# Side-chain swaps in a nanobody against a Sphingomonas thioredoxin family protein

The target was a thioredoxin family protein from Sphingomonas, possibly a single domain of it.

Target sequence: MRVTNIILAVLAMTASADVQANGFRSFEPSTFATIQQHQSPAIVFVHATWCPICKSQEATIKKLLATPRFKNVSVLTIDFDSQKQLWQKFGATAQSTIIGFHGRRETSRLAYETDPAKIEAVLASTLR

Starting nanobody: EVQLVESGGGLVQPGGSLRLSCAASGVTSSNNEMGWFRQAPGKGREFVATHISTEKLDRTNYADSVKGRFTISRDNAGNSVYLQMNSLRAEDTAVYYCLFLEFKGDDLTDFKKYWGQGTQVTVSS

Predicted structure:
Amino acid sequence: MRVTNIILAVLAMTASADVQANGFRSFEPSTFATIQQHQSPAIVFVHATWCPICKSQEATIKKLLATPRFKNVSVLTIDFDSQKQLWQKFGATAQSTIIGFHGRRETSRLAYETDPAKIEAVLASTLR
Amino acid sequence: EVQLVESGGGLVQPGGSLRLSCAASGVTSSNNEMGWFRQAPGKGREFVATHISTEKLDRTNYADSVKGRFTISRDNAGNSVYLQMNSLRAEDTAVYYCLFLEFKGDDLTDFKKYWGQGTQVTVSS
């Protein structure tokens, strides 16, 4: 069975991908691989539903994504409680971790930060 | 306005213990999160431990690298947080910062965030 291309991404989307608000998607290896292949800007966001700082970061990121500068930045979410092995592979140690990528290259990261200017700087880092 | 004072850092041998304290003054809400972060030279600030205490949520969380060795706790009034650090290792060497989030009610996105100035922990033989 061939499930290693754009068709695989479509199949993964039909296989119960967690529905996120506009602009946010659950992390999937195939989605991240496509981002890396196209050298596209992305954020990996390690969060938890009980996390106050995560909620503040999410609101700031959503506001930034609504602007023309950042509208094409992909945000891929990792659940802190259920996806431990995954966020450990990214070297995260906590919920509230925001990691910027330009394609394959990690460009910046922060944790437990809520200052909109600092969060914006991480998104901006992904554009180059 | 909340002000934070960390203390309890110092030089200790591997395998030793230290107890960090962070006293918050100017606190106006019993709904808060307190915790500890650390920053080693040339690295970003790293999560260590937090305790969220609200009417609806009481949750403690630790970084994997410190689980079983470090314990976060509060005084009875809830305005001080402590970090008991046991079985210290060289990689625990860092400046430790106190975090305080003061929630303004039941909306967890409505808070003020405060950092302490830091206290140095050095683990060296």

The site comprised target loop residues T49, W50, C51, F80, D81, T93, A94, Q95, Y112 and T114, and helical residues P52, I53, K55, S56 and Q88. Both chains were numbered sequentially, without an antibody numbering scheme.

All structures and binding outcomes here were computed, and none was measured. Each mutant was made from, and compared with, the best binder so far, called the working design. Swaps always refer to the binder.

## L57F and R59I

Binding after L57F and R59I, both in CDR2, was predicted to be worse than that of the working design. Binder L57 had grazed target W50, while R59 lay against that ring and formed a salt bridge with target D81. The mutant could not be placed reliably. Isoleucine cannot pair with aspartate, although the bulkier phenylalanine may also have contributed.

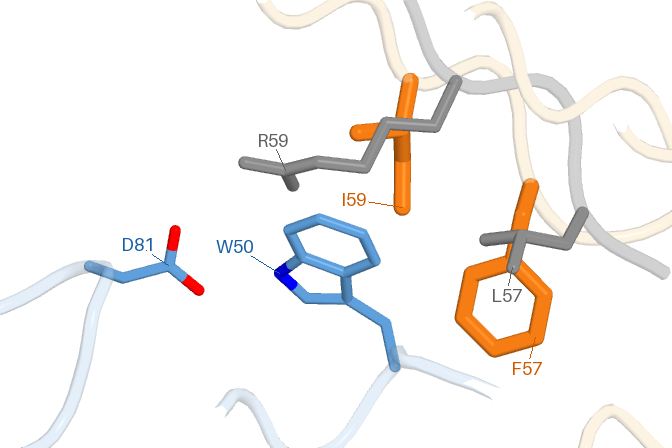
R59I and L57F near target W50 and D81, with old side chains gray, new ones orange and target residues blue. The close-ups each come from a single predicted structure, whose polar contacts are dashed; the description keeps to bonds found in a majority of the models.

## I52N and R59K

I52N with R59K probably impaired binding, and the model settled on no dependable arrangement. Binder I52, in CDR2, had rested on target W50 and P52, a nonpolar surface that asparagine would be expected to suit poorly. Lysine kept the charge at position 59 but lacked arginine's flat guanidinium group.

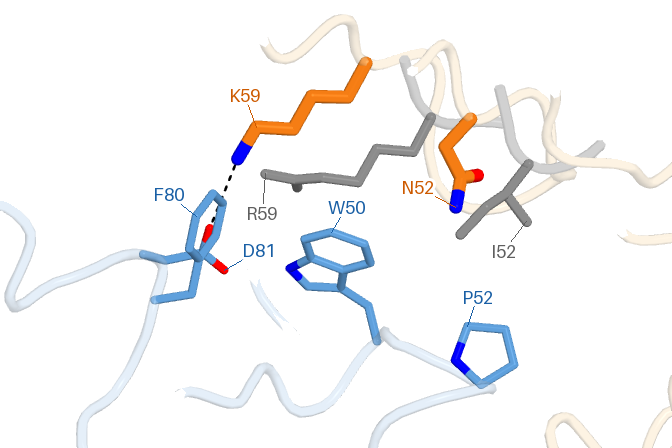
R59K and I52N with target W50, P52, F80 and D81.

## R59K and L101S

After R59K and L101S, the binder showed a predicted loss in affinity, and its placement was uncertain. Binder L101, in CDR3, had made hydrophobic contact with target I53, which a small, polar serine could hardly replace. Lysine again came with another swap, so its own cost remained unknown.

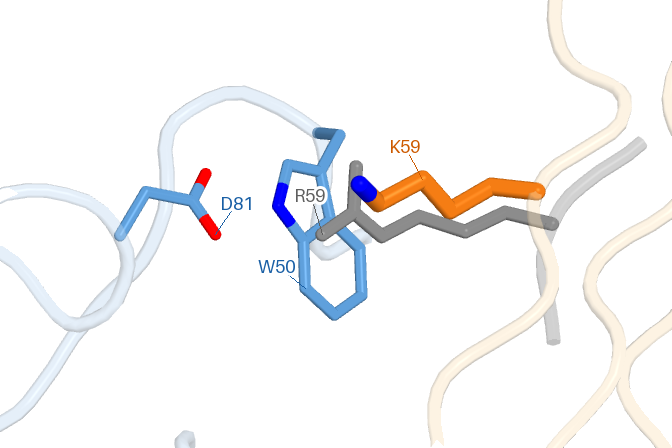
R59K with target W50 and D81.

## L57A

L57A alone appeared detrimental to modelled binding and left no reliable pose. The leucine had only brushed target W50, so its contacts did not explain the result.

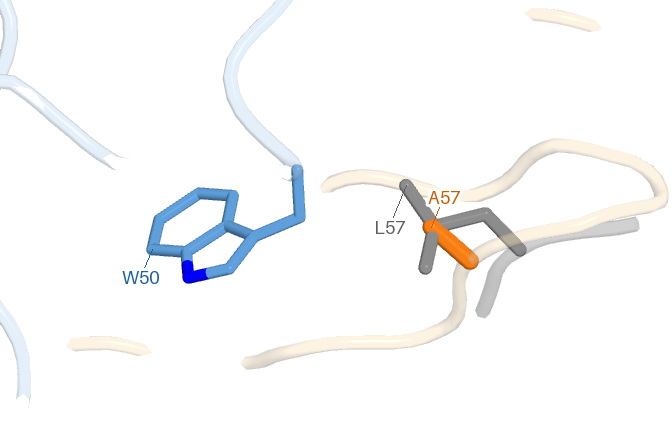
L57A beside target W50.

## L57P and L108I

Computed binding after L57P and L108I was weaker than that of the working design, with no trustworthy pose. Binder L108, in CDR3, had leaned on target P52 and K55. Isoleucine branches closer to the backbone and may have fitted differently there, while proline may have constrained CDR2.

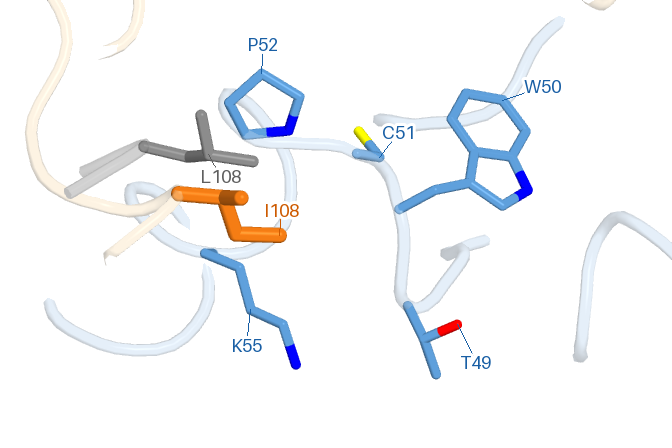
L108I with target T49, W50, C51, P52 and K55.

## L108W and T109Q

L108W with T109Q probably weakened binding in the model. These CDR3 neighbours had both touched target K55, and L108 had also reached P52. Both replacements were larger, so crowding was plausible, but the complex was too uncertain to show it.

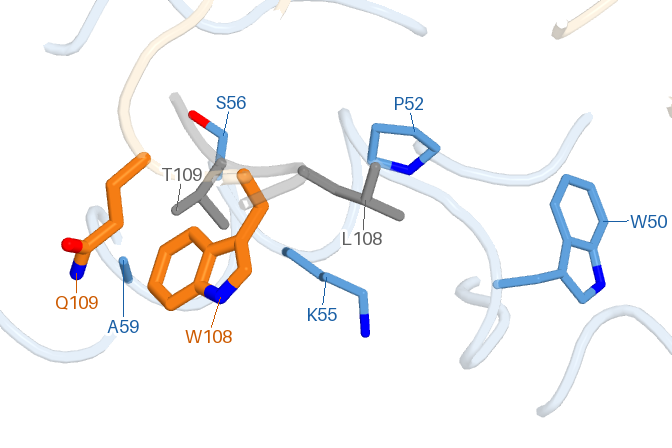
L108W and T109Q, laid onto the earlier pose, with target W50, P52, K55, S56 and A59.

## R59S and L99I

After R59S and L99I, predicted affinity fell, and the binder had no well-defined position. Serine was too short and uncharged to reproduce arginine's contacts with target W50 and D81. The other swap reshaped a CDR3 side chain that had lain against target Y112, and either could have been responsible.

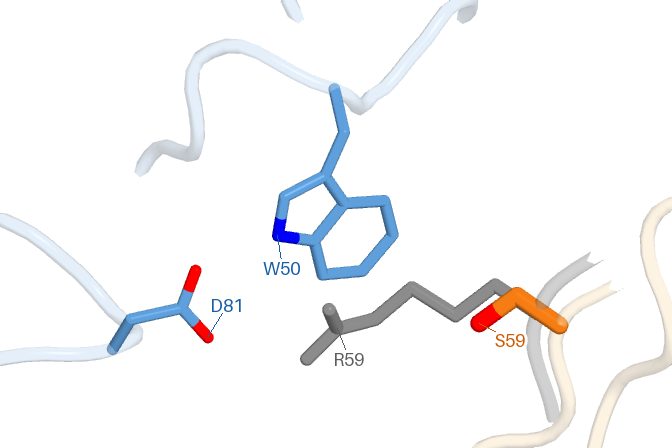
R59S, laid onto the earlier pose, with target W50 and D81.

## T50V and F103P

T50V with F103P appeared unfavorable for computed binding, and no convincing complex emerged. Binder T50, in CDR2, had lightly touched target Y112, and F103, in CDR3, had covered target P52. The pair removed a hydroxyl and an aromatic ring, and proline may also have distorted the loop.

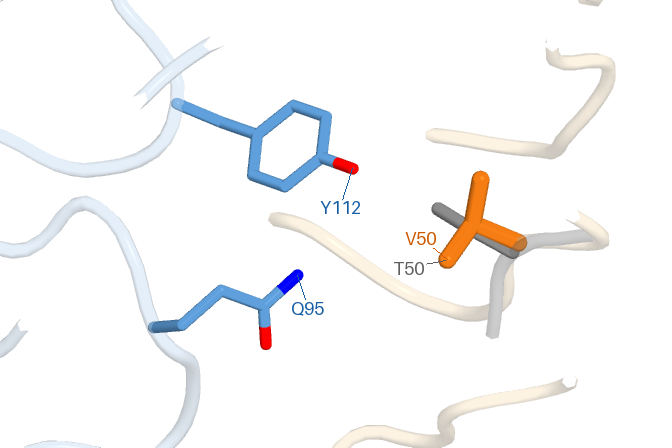
T50V with target Q95 and Y112.

## L57A and F103Y

Binding after L57A and F103Y was predicted to be better than that of the working design. Binder A57 now sat against target W50, and Y103 kept the contact with P52. Elsewhere, binder T50 gained a hydrogen bond to target Y112, E33 settled against that ring, and framework F47 reached target T93.

Because L57A alone had fared worse, the tyrosine probably drove the gain, at least alongside alanine. Its hydroxyl had no evident partner, so the reason was unclear. Both swaps entered the working design.

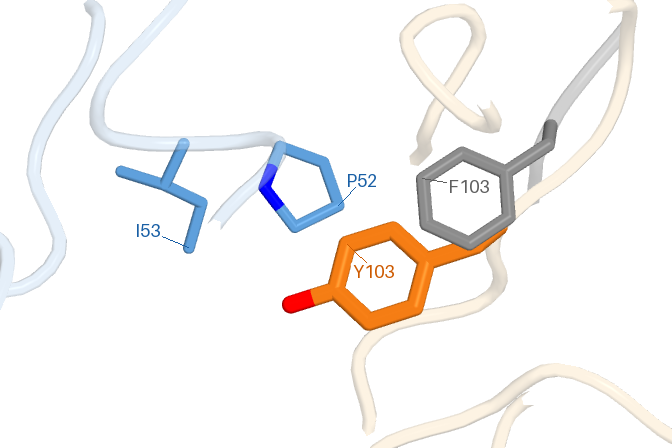
F103Y with target P52 and I53.

## T50D

T50D probably impaired binding severely, according to the model, and no credible pose remained. Binder T50 had been hydrogen-bonded to target Y112. Aspartate can accept hydrogen bonds, but its charge is costly to bury and might have repelled binder E33, which engaged the same tyrosine.

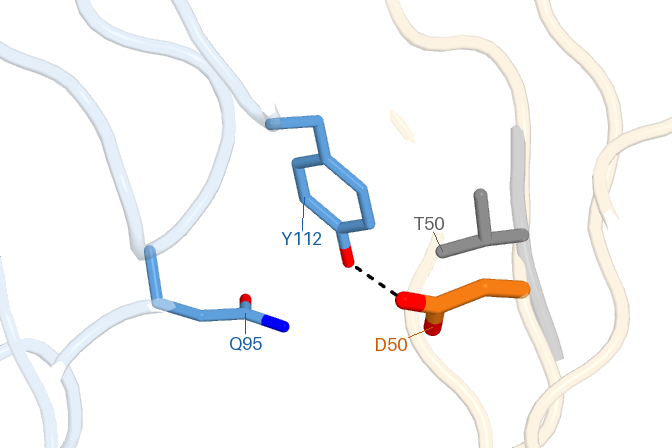
T50D with target Q95 and Y112.

## K56R and Y103F

After K56R and Y103F, the binder showed a large predicted loss in affinity and could not be positioned with confidence. Binder K56, in CDR2, had only skimmed target W50. Restoring phenylalanine beside target P52 recreated the unfavorable pairing of A57 with F103, which supported a role for the tyrosine, though K56R could have added to the loss.

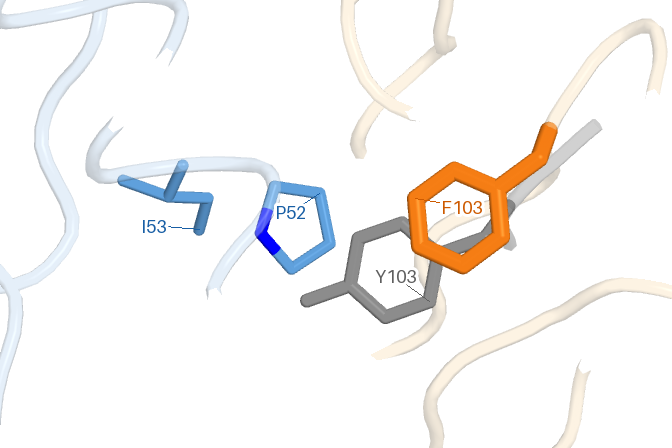
Y103F with target P52 and I53.

## L99F and Y103R

L99F with Y103R appeared strongly detrimental to modelled binding, leaving the pose unresolved. Binder L99 had by then been only in marginal contact with target Y112. Phenylalanine added bulk there, while arginine replaced the ring over target P52 with a flexible, charged chain that probably suited proline less well.

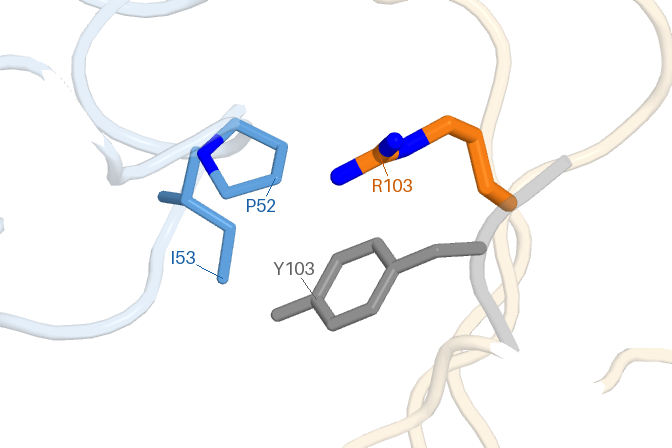
Y103R, laid onto the earlier pose, with target P52 and I53.

## Y103W

Predicted binding after Y103W was far better than that of the working design. Tyrosine had rested on target P52; tryptophan kept that contact, extended onto target W50 and hydrogen-bonded to its backbone. The indole's broad face and NH donor plausibly explained the gain.

Binder E33 also gained a hydrogen bond to target Q95, while T54 met target W50 and N61 met target A94. Binder A57, L101 and T109 lost their packing against target W50, Y112 and K55, respectively. The swap was carried forward.

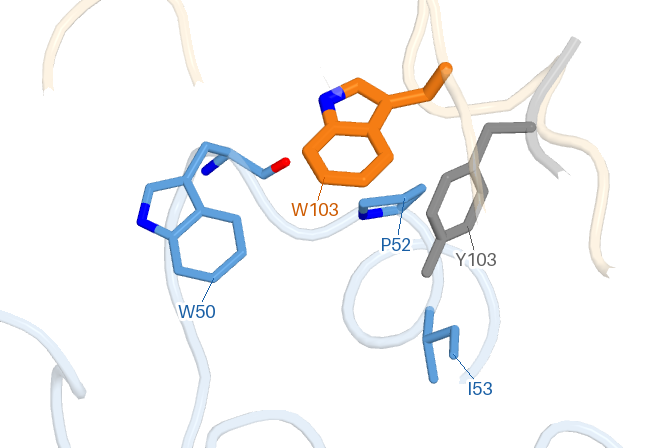
Y103W with target W50, P52 and I53.

## T50W and F111W

T50W with F111W probably caused a major decline in modelled binding, and the mutant had no reliable placement. The first swap removed the threonine that hydrogen-bonded to target Y112. The second enlarged a CDR3 ring already fitted against target P52, I53 and S56. Either indole might have been too bulky.

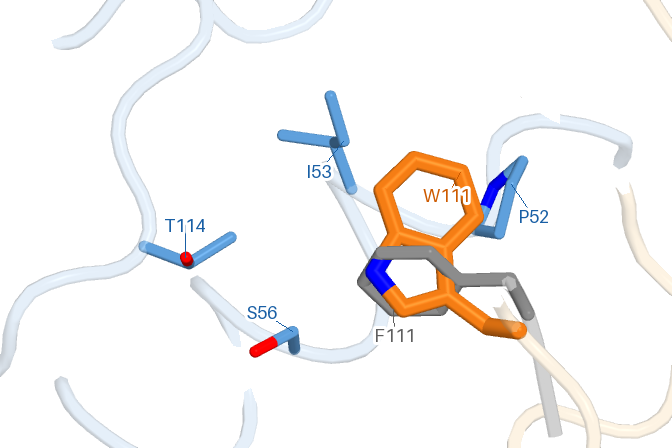
F111W, laid onto the earlier pose, with target P52, I53, S56 and T114.

## E33Y and R59Q

After E33Y and R59Q, computed affinity dropped sharply, and the arrangement of the complex became uncertain. Binder E33, in CDR1, had hydrogen-bonded to target Q95 and Y112, and a bulky tyrosine was unlikely to preserve that geometry. Neutral glutamine at position 59 could not maintain the salt bridge with target D81.

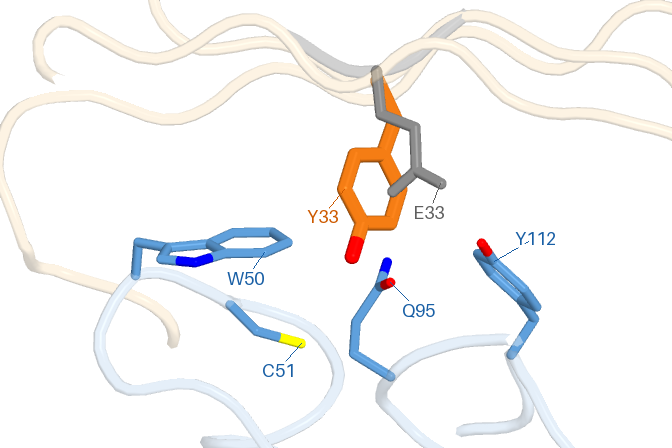
E33Y, laid onto the earlier pose, with target W50, C51, Q95 and Y112.

## S30R and F111Y

S30R with F111Y appeared beneficial to predicted binding. Binder position 30, in CDR1, had no persistent target contact before or after. Y111 stayed against target P52 and I53 but no longer lay against S56. These contacts did not explain the gain, and neither swap was tested alone. Both joined the working design.

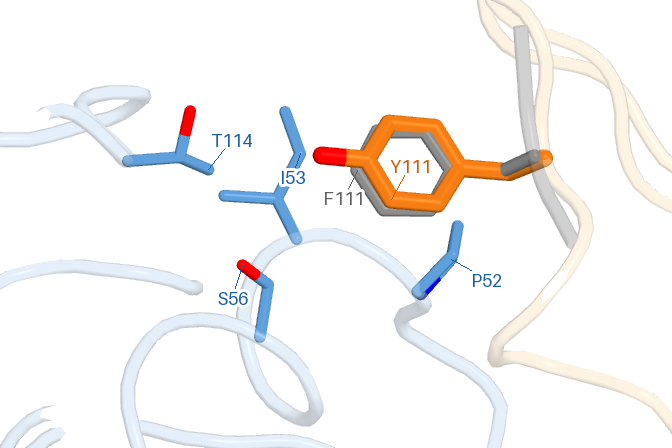
F111Y with target P52, I53, S56 and T114.

## T109D and Y111F

Binding after T109D and Y111F was computed to be far worse than that of the working design. Binder T109 had grazed target K55, but aspartate made no lasting contact despite its complementary charge. F111 touched target S56 and T114 in addition to P52 and I53.

The pose shifted, bringing binder F47, I52 and N61 against target A94, P52 and W50, respectively. Binder E33 lost its hydrogen bond to target Q95 and its packing against Y112, and T50 lost its bond to Y112. The new packing apparently did not compensate for these losses.

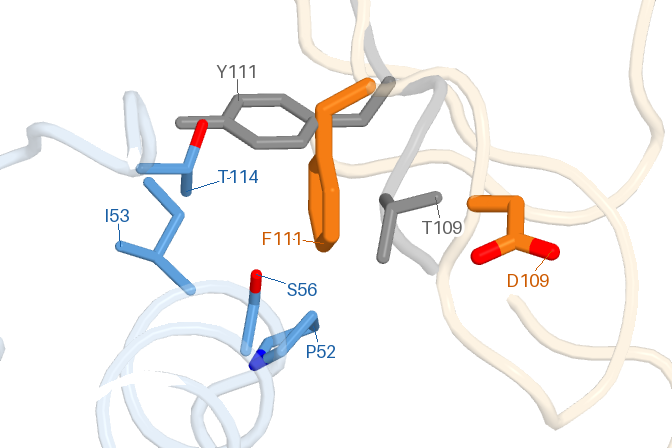
Y111F and T109D, with the old binder laid onto the new pose, beside target P52, I53, S56 and T114.

## E33I and L108I

E33I with L108I probably weakened modelled binding greatly, and no dependable pose was found. Isoleucine could not supply binder E33's hydrogen bonds to target Q95 and Y112. The other swap altered a leucine that now spanned target W50, P52 and K55, and the two effects could not be separated.

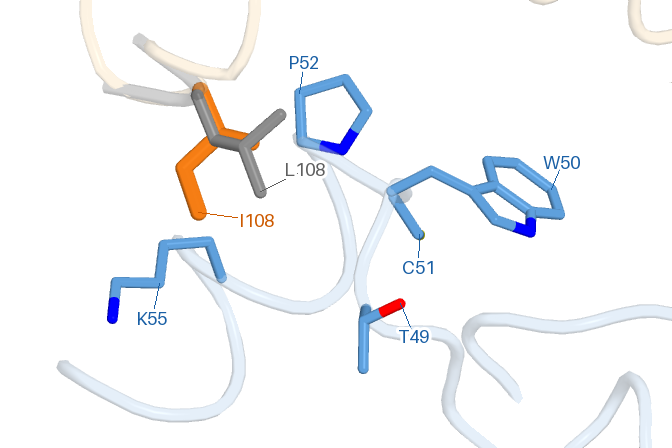
L108I, laid onto the earlier pose, with target T49, W50, C51, P52 and K55.

## The final design and the target's preferences

The best design carried S30R, L57A, F103W and F111Y. It had a confidently modelled interface and was predicted to bind far better than the starting nanobody.

Final nanobody: EVQLVESGGGLVQPGGSLRLSCAASGVTSRNNEMGWFRQAPGKGREFVATHISTEKADRTNYADSVKGRFTISRDNAGNSVYLQMNSLRAEDTAVYYCLFLEWKGDDLTDYKKYWGQGTQVTVSS

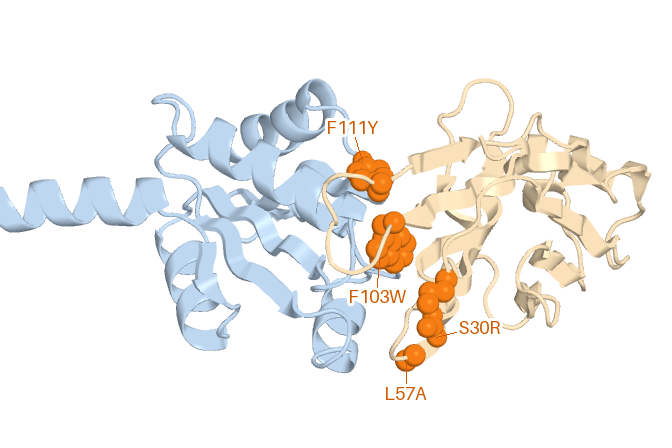
The final complex, with the target pale blue, the binder pale orange and side chains differing from the start as orange spheres.

The predictions favored aromatic and aliphatic side chains over target W50, P52 and I53. The clearest preference was for tryptophan at binder position 103, combining ring contact with a backbone hydrogen bond. Binder I52, T54, L101, L108 and Y111 completed this surface. Y111, R30 and A57 were supported only in combination with other swaps.

Around target Q95 and Y112, the predictions favored retaining glutamate at binder position 33 and a small, neutral hydroxyl at 50, with framework F37 and F47 against Y112 and N61 hydrogen-bonded to Q95. Binder R59 joined packing against target W50 and F80 to a salt bridge with D81; every mutant replacing it fared worse, although each carried another swap.

The predictions argued most directly against aspartate at binder position 50. With less certainty, because the swaps were paired, they also disfavored replacing E33 or L108, removing the ring at 103, and trading polar contacts at target Q95 and Y112 for extra packing.